The target is the ribonuclease VapC from Actinomycetes.

Target sequence: MIGYLDTSAFVPLLIAEPSSEPCRRFWDDADVIVSSRLLYVETAAALAQARRMGRLSDETHTESLLLLDRMWSEIDVTEVDDDVVTRAAGLAHELALRGYDAVHCASAEQLNDEDVVAASGDQRLLDAWAELGMATFDTHGQSGHRSRSAAEPSAHDIERSPEAPR

Starting nanobody, numbered sequentially along the chain: QVQLQESGGGLVQAGGSLRLSCVASGRTFILKSAVWFRQAPGKERKFVAAILIGIIIYAESVKGRFTISRDNAKNTVHLQMNSLKPEDTAVYYCHSIDTVTGRFYWGKGTQVTVSS

Backbone model:
Amino acid sequence: MIGYLDTSAFVPLLIAEPSSEPCRRFWDDADVIVSSRLLYVETAAALAQARRMGRLSDETHTESLLLLDRMWSEIDVTEVDDDVVTRAAGLAHELALRGYDAVHCASAEQLNDEDVVAASGDQRLLDAWAELGMATFDTHGQSGHRSRSAAEPSAHDIERSPEAPR
Amino acid sequence: QVQLQESGGGLVQAGGSLRLSCVASGRTFILKSAVWFRQAPGKERKFVAAILIGIIIYAESVKGRFTISRDNAKNTVHLQMNSLKPEDTAVYYCHSIDTVTGRFYWGKGTQVTVSS
Repeated sequence: MIGYLDTSAFVPLLIAEPSSEPCRRFWDDADVIVSSRLLYVETAAALAQARRMGRLSDETHTESLLLLDRMWSEIDVTEVDDDVVTRAAGLAHELALRGYDAVHCASAEQLNDEDVVAASGDQRLLDAWAELGMATFDTHGQSGHRSRSAAEPSAHDIERSPEAPR
Repeated sequence: QVQLQESGGGLVQAGGSLRLSCVASGRTFILKSAVWFRQAPGKERKFVAAILIGIIIYAESVKGRFTISRDNAKNTVHLQMNSLKPEDTAVYYCHSIDTVTGRFYWGKGTQVTVSS
């Protein structure tokens, strides 16, 4: 399979989370791993926030950054070009996606291959991919979908961190 | 067989400069990304600076005074330390991951002593 993953499916590979085992299985099962250029900065930001929240020590934070760079070299990166941005803007409107989620949605869609499986822990992104007819992998154990947190829309921009169920 | 080795430490007066080096030994260990830590006597090991593929990060206490860089031809990472202060006195450690094996390594450290 061609595995596409967003930040919520990638961060559990770098730091221990309940979804770490299913994310590692997805990673190991893929013949090719694909993601957006945005993944690097989104992941660095999520790791920095985990450090500020006290979830990571200085040592574990820097080890996660070193591991980010190692695994980044194994990802086939899609660029955020004009075609992706234009499509993502439409998807953000039609499917009520935040900007980063809309970019991931468009980036996976443009691969346009029946072997693509798109992985996320974000239910809104999973639902959007399913609406587009794409195969998905829910990193939270395949139970279908999780209830979105109704209370935290603005925190969600930063908290697209893998620990923040919505 | 695989090791990180720091060099370039020493005694320097306040306001002076030192250049630390970290080199990876072993035929397969490519030093693409690295982190410097320091440990003062009786204190916890603290982050100093990191060089990653796309970004460089500094601890707030060293911003503007220290510069981290990489020499790929020599498989070496450097820490240029300018405007040194007595509070910079510590053992400086290089920390990295072997990109082939995924194993983390620490160097043995190099002593930096800044006299007032």

All structures and outcomes here are model predictions, and none has been tested by experiment.

With L52H, this binder is predicted to grip the target far worse than the starting design, our first template. In the template, L52 of CDR2 rests against the target's L65 and D69. The mutant cannot be placed reliably on the target, so its contacts are unknown. A reasonable inference is that polar histidine is a poor substitute for a greasy side chain beside a target leucine. The template keeps L52.

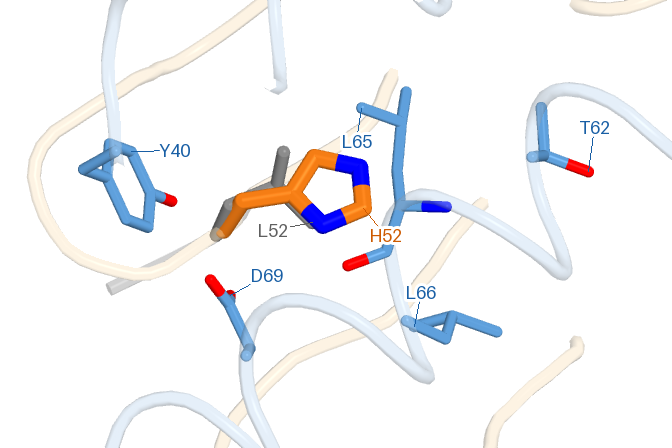
L52H laid onto the template's pose near target Y40, T62, L65, L66 and D69, with the old side chain in gray, the new one in orange and target residues in blue. The close-ups each come from a single predicted structure, whose polar contacts are dashed; the description keeps to bonds found in a majority of the models.

Following S33F+D98L, the binder is expected to bind much more weakly. S33 in CDR1 sits against the target's D69 and forms a hydrogen bond with it, while D98 in CDR3 only grazes the target's R70. No trustworthy structure of the complex emerges for the mutant. Phenylalanine is bulky and lacks serine's hydroxyl, and leucine removes a negative charge near an arginine. Either could be costly, and because they arrive together we cannot tell which matters more. Both are discarded.

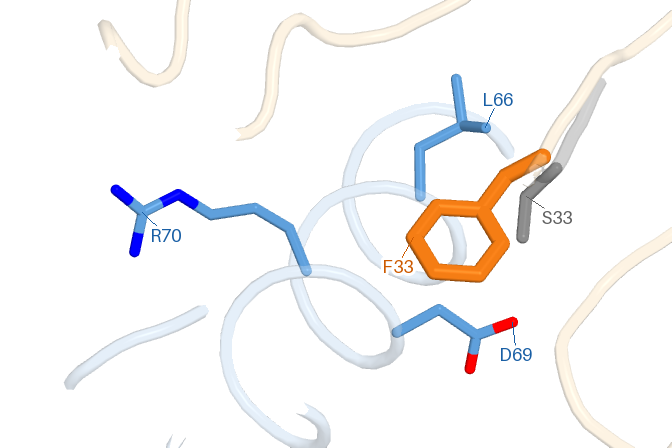
The S33F mutation, with target L66, D69 and R70.

The modelled interface after G54F is plausibly far more stable. Having no side chain, G54 in CDR2 makes only glancing contact with the target's Y40. Phenylalanine lies against both Y40 and the target's W72. Aromatic rings offer one another broad surfaces that can be shielded from water, which probably explains the gain. A residue that hardly reaches a nearby hydrophobic patch is therefore worth examining. This design becomes the template.

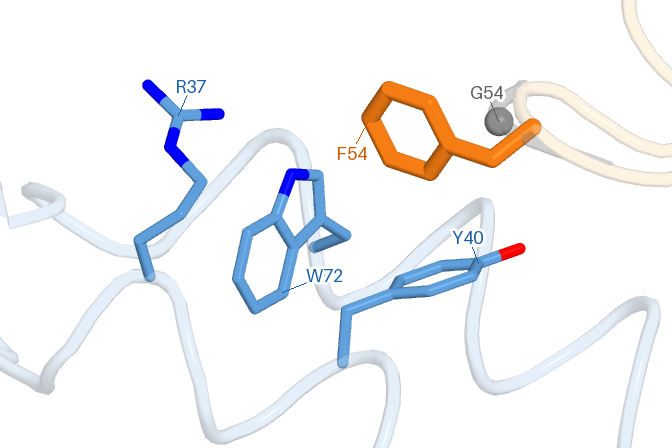
The G54F mutation, with target R37, Y40 and W72.

With G102R, the predicted grip on the target is worse. G102 in CDR3 just brushes the target's R70. The new arginine forms a salt bridge with the target's E74, and the binder's T99 settles against R70, but the mutation also puts a positive charge close to R70's own. That repulsion, perhaps together with the loss of glycine's flexibility, seems to outweigh the gains. When you add a charge, check all its neighbours as well as its partner. G102 stays.

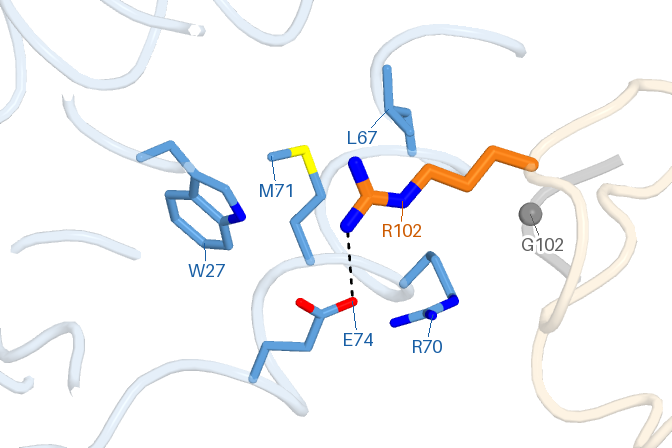
The G102R mutation, with target W27, L67, R70, M71 and E74.

Following H95V, computed binding is much weaker. H95, at the base of CDR3, leans on the target's E63 and forms a hydrogen bond with it. Valine loses both interactions and offers only a faint contact with the target's L66. Its short, nonpolar side chain cannot satisfy a carboxylate, so the likely cost is leaving E63 without this partner. The template retains its histidine.

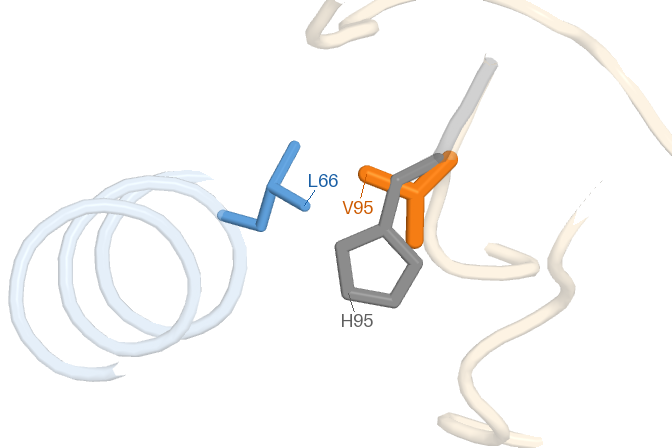
H95V near target L66, with the template laid onto the mutant's pose.

After L52F+F104H, the interface is predicted to be less stable. F52 keeps the leucine's contacts with target L65 and D69 and extends to T62 and L66. In CDR3, F104 lies against the target's E63 and L66, whereas H104 makes a hydrogen bond to E63 and gives up that packing. Elsewhere, the binder's I55 gains contact with target Y40, while its framework residues F37 and W106 lose contact with target T62 and E59, respectively. With so much shifting, this design alone cannot show what each mutation contributes. The pair is not adopted.

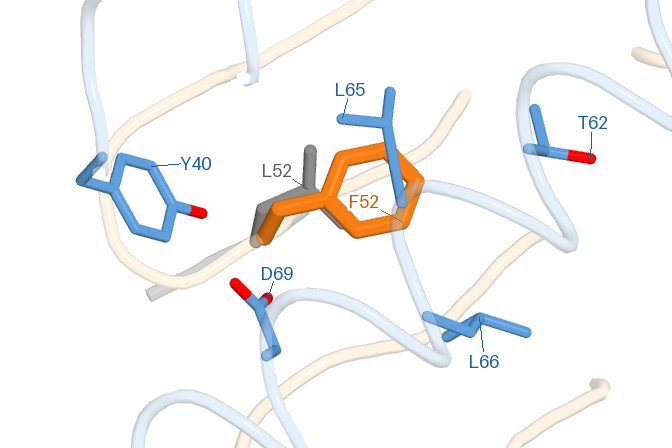
The L52F mutation from L52F+F104H, with target Y40, T62, L65, L66 and D69.

With I53M+I97K, the binder is expected to hold the target far less well. I53 in CDR2 contacts the target's D69 and forms a hydrogen bond to it through the backbone. I97 in CDR3 nestles among target L66, L67 and R70. The mutant's position on the target is too uncertain to read contacts from. Lysine would bring a positive charge beside leucines and an arginine, making it the natural suspect, but the more flexible methionine may also contribute. Both isoleucines remain.

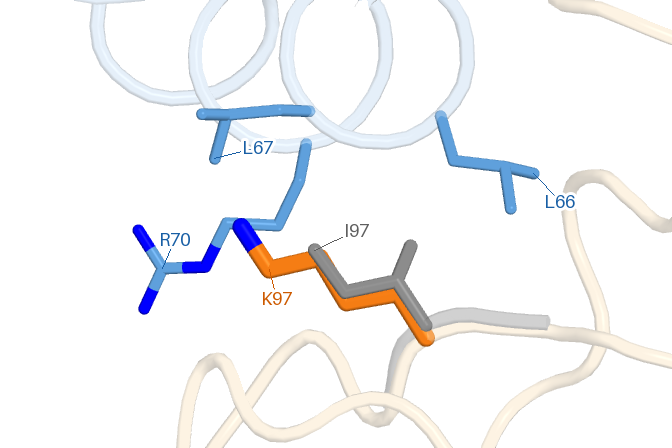
I97K laid onto the template's pose, with target L66, L67 and R70.

Following F104G, predicted binding is far weaker. This mutation removes the entire ring that covers the target's E63 and L66, and no dependable binding arrangement is found. Glycine probably leaves a gap at the interface and may also loosen CDR3. The histidine tried here earlier also lost the ring's packing, so both designs are consistent with a need for a large hydrophobic side chain. F104 is kept.

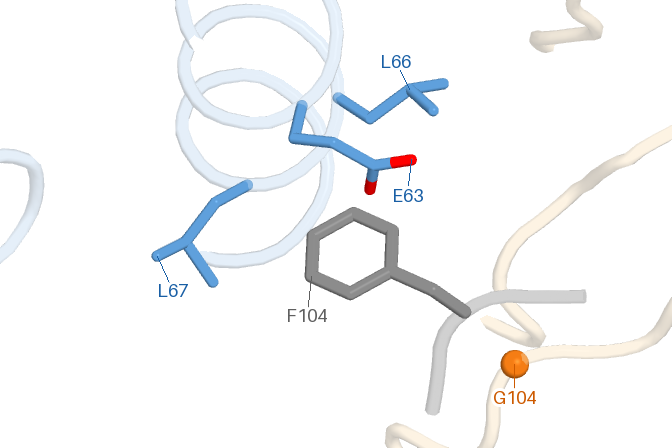
The F104G mutation, with target E63, L66 and L67.

The computed interface after F54P is plausibly much less stable. Proline still meets the target's Y40 but no longer reaches W72. The binder's L52 picks up contact with target L66, while its I53 loses packing against target D69. Proline's constrained backbone may disturb the loop, and it shares with the original glycine a failure to cover W72. The comparison suggests that spanning both target rings is what makes F54 valuable, and it stays in the template.

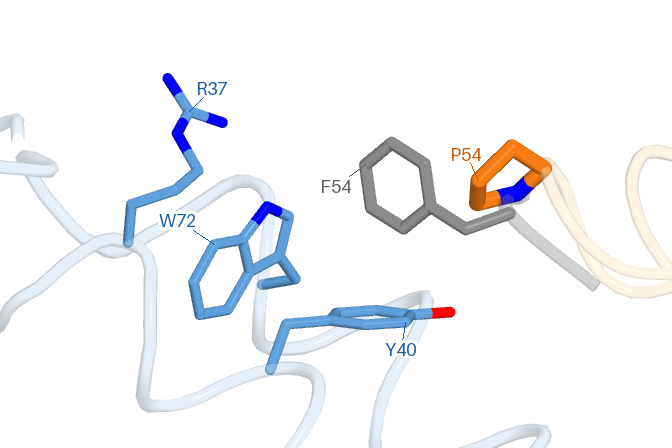
The F54P mutation, with target R37, Y40 and W72.

With L52R, the modelled grip is far worse. Leucine's neighbours are the target's L65 and D69, so you might expect arginine to pair with the aspartate. Yet the mutant yields no credible complex in which to look for such a pair. Together with L52H, this suggests that the site needs a nonpolar side chain, despite the acid nearby. The mutation is dropped.

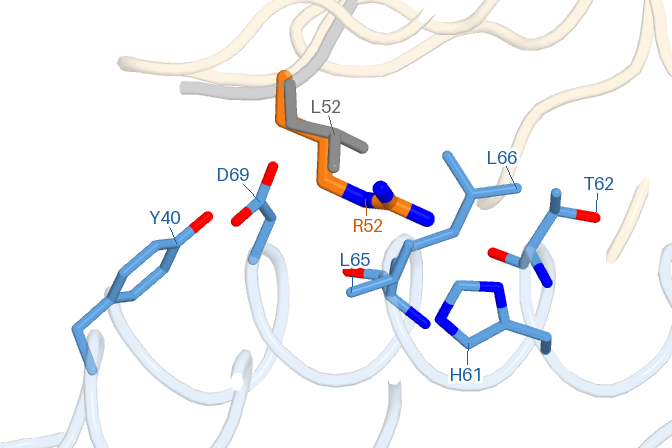
L52R laid onto the template's pose, with target Y40, H61, T62, L65, L66 and D69.

Following I57V, the binder is predicted to bind more weakly. I57 in CDR2 makes only a marginal contact with the target's L65, and valine, one carbon shorter, has no consistent contact with the target at all. Even a light hydrophobic touch may be useful, or the isoleucine may help support its own loop. The template keeps I57.

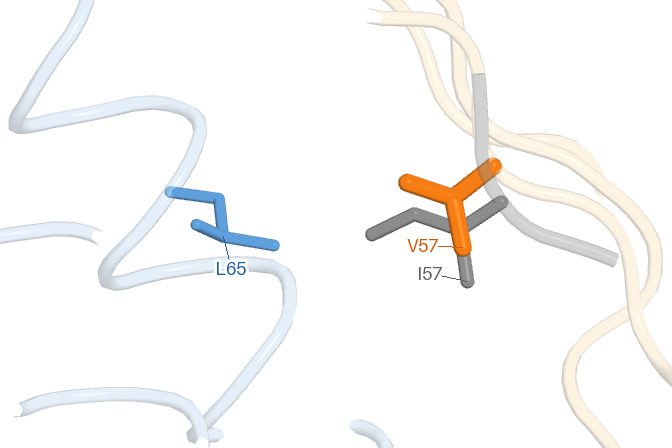
The I57V mutation, with target L65.

The interface after A34H+I53V is expected to be far less stable. Position 34 in CDR1 skims the target's L66 as either alanine or histidine. V53 preserves both the backbone hydrogen bond and the packing that I53 has with the target's D69. The contacts therefore do not explain the result. The much larger histidine might strain the nanobody's own fold, but neither mutation is tested alone, and neither is carried forward.

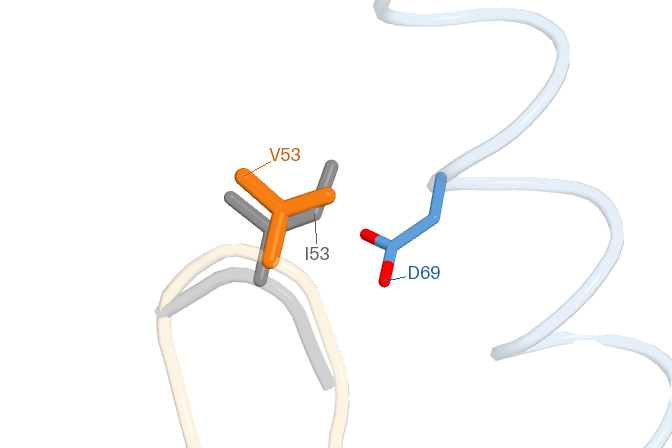
The I53V mutation from A34H+I53V, with target D69.

With L52F on its own, this binder is predicted to grip the target better. Where leucine meets target L65 and D69, phenylalanine spreads across T62, L65 and L66. Its contact with D69 fades in this model, as does the contact between the binder's F37 and target T62. Fuller coverage of the target's leucines probably pays for those losses, and it fits the poor showing of histidine and arginine here.

This design also clarifies L52F+F104H. Since L52F helps alone on the same template, F104H is the likely source of that setback, despite its new hydrogen bond. A useful mutation can be masked by the one it travels with. L52F joins G54F in the template.

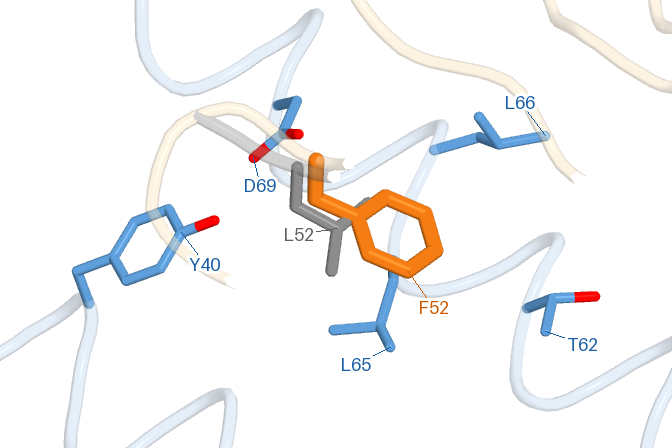
The single L52F mutation, with target Y40, T62, L65, L66 and D69.

Following F29D, the binder is expected to bind about as strongly as before. Position 29 in CDR1 has no sustained contact with the target as either phenylalanine or aspartate. That probably explains why such a drastic change in chemistry makes so little difference. With no clear gain, the template keeps F29.

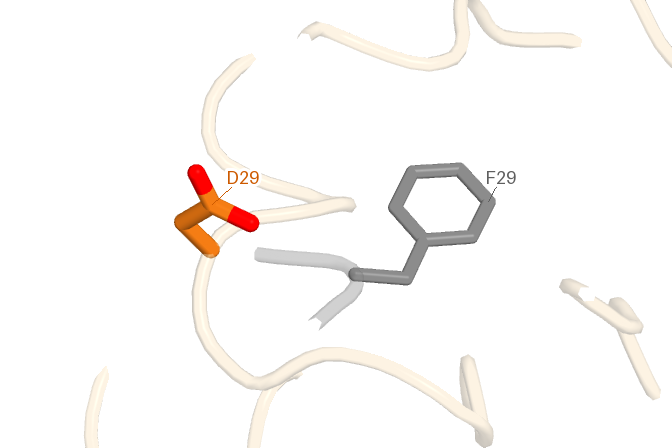
F29D, with the template laid onto the mutant's pose and no target residue close enough to be drawn.

The modelled interface after L31V+I55F is plausibly more stable. Position 31 in CDR1 stays clear of the target before and after. In CDR2, I55 contacts the target's Y40, and F55 keeps that contact while reaching L65 as well. The binder's S33 also regains close contact with target D69. A ring bridging a tyrosine and a leucine is an appealing explanation, but I55F is not tested alone, so an indirect contribution from L31V remains possible. Both mutations enter the template.

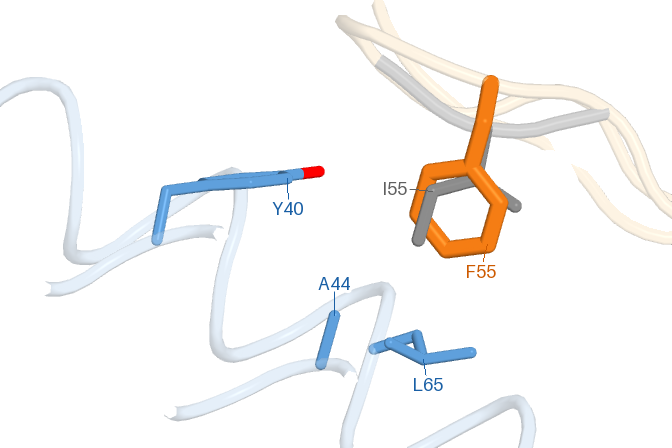
I55F near target Y40, A44 and L65, with the template laid onto the mutant's pose.

With S96I+T101Q, the predicted grip is about the same. Both positions are in CDR3. Residue 96 only grazes the target's L66, whether it is serine or isoleucine. T101 lightly touches the target's R70, and the longer glutamine does likewise while also brushing E159 in a target loop. Neither gains a firm interaction, which fits the lack of change. The template is left as it is.

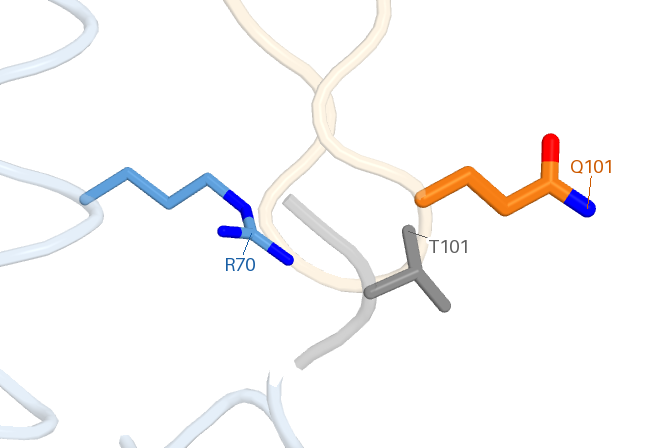
The T101Q mutation from S96I+T101Q, with target R70.

The best design overall carries L31V+L52F+G54F+I55F. It is predicted to bind far better than the starting nanobody, and its interface is modelled with confidence.

Final sequence: QVQLQESGGGLVQAGGSLRLSCVASGRTFIVKSAVWFRQAPGKERKFVAAIFIFFIIYAESVKGRFTISRDNAKNTVHLQMNSLKPEDTAVYYCHSIDTVTGRFYWGKGTQVTVSS

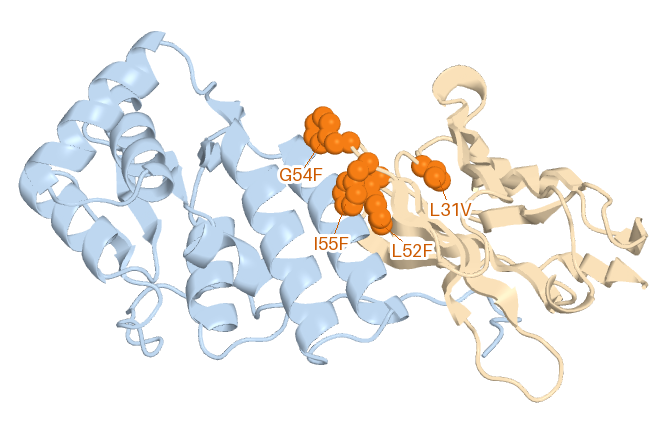
The whole final complex, with the target in pale blue, the binder in pale orange and the side chains that differ from the start as orange spheres.

The predictions favor a binder that covers the target's helical surface from D58 to W72, together with nearby Y40, using large hydrophobic side chains. In the final CDR2, F54 spans target Y40 and W72, F55 links Y40 with L65, and F52 covers L65, L66 and D69. The support is most direct for F54 and F52, each of which helps as a single mutation. In CDR3, the models favor keeping I97 against target L66, L67 and R70, and F104 against E63 and L66. The binder's V35, F37, F47 and W106, never varied here, complete the contact along target D58, E59, T62 and L66.

The favored designs also retain specific polar partners: the binder's H95 for target E63, its S33 and the backbone of I53 for D69, and the backbones of T99 and V100 for R70. The predictions argue against polar or charged residues at binder position 52, proline at 54, shortening I57, replacing H95 or F104 with side chains that lose their packing, and putting a positive charge beside target R70. On this surface, they reward extending hydrophobic coverage while preserving the existing hydrogen bonds.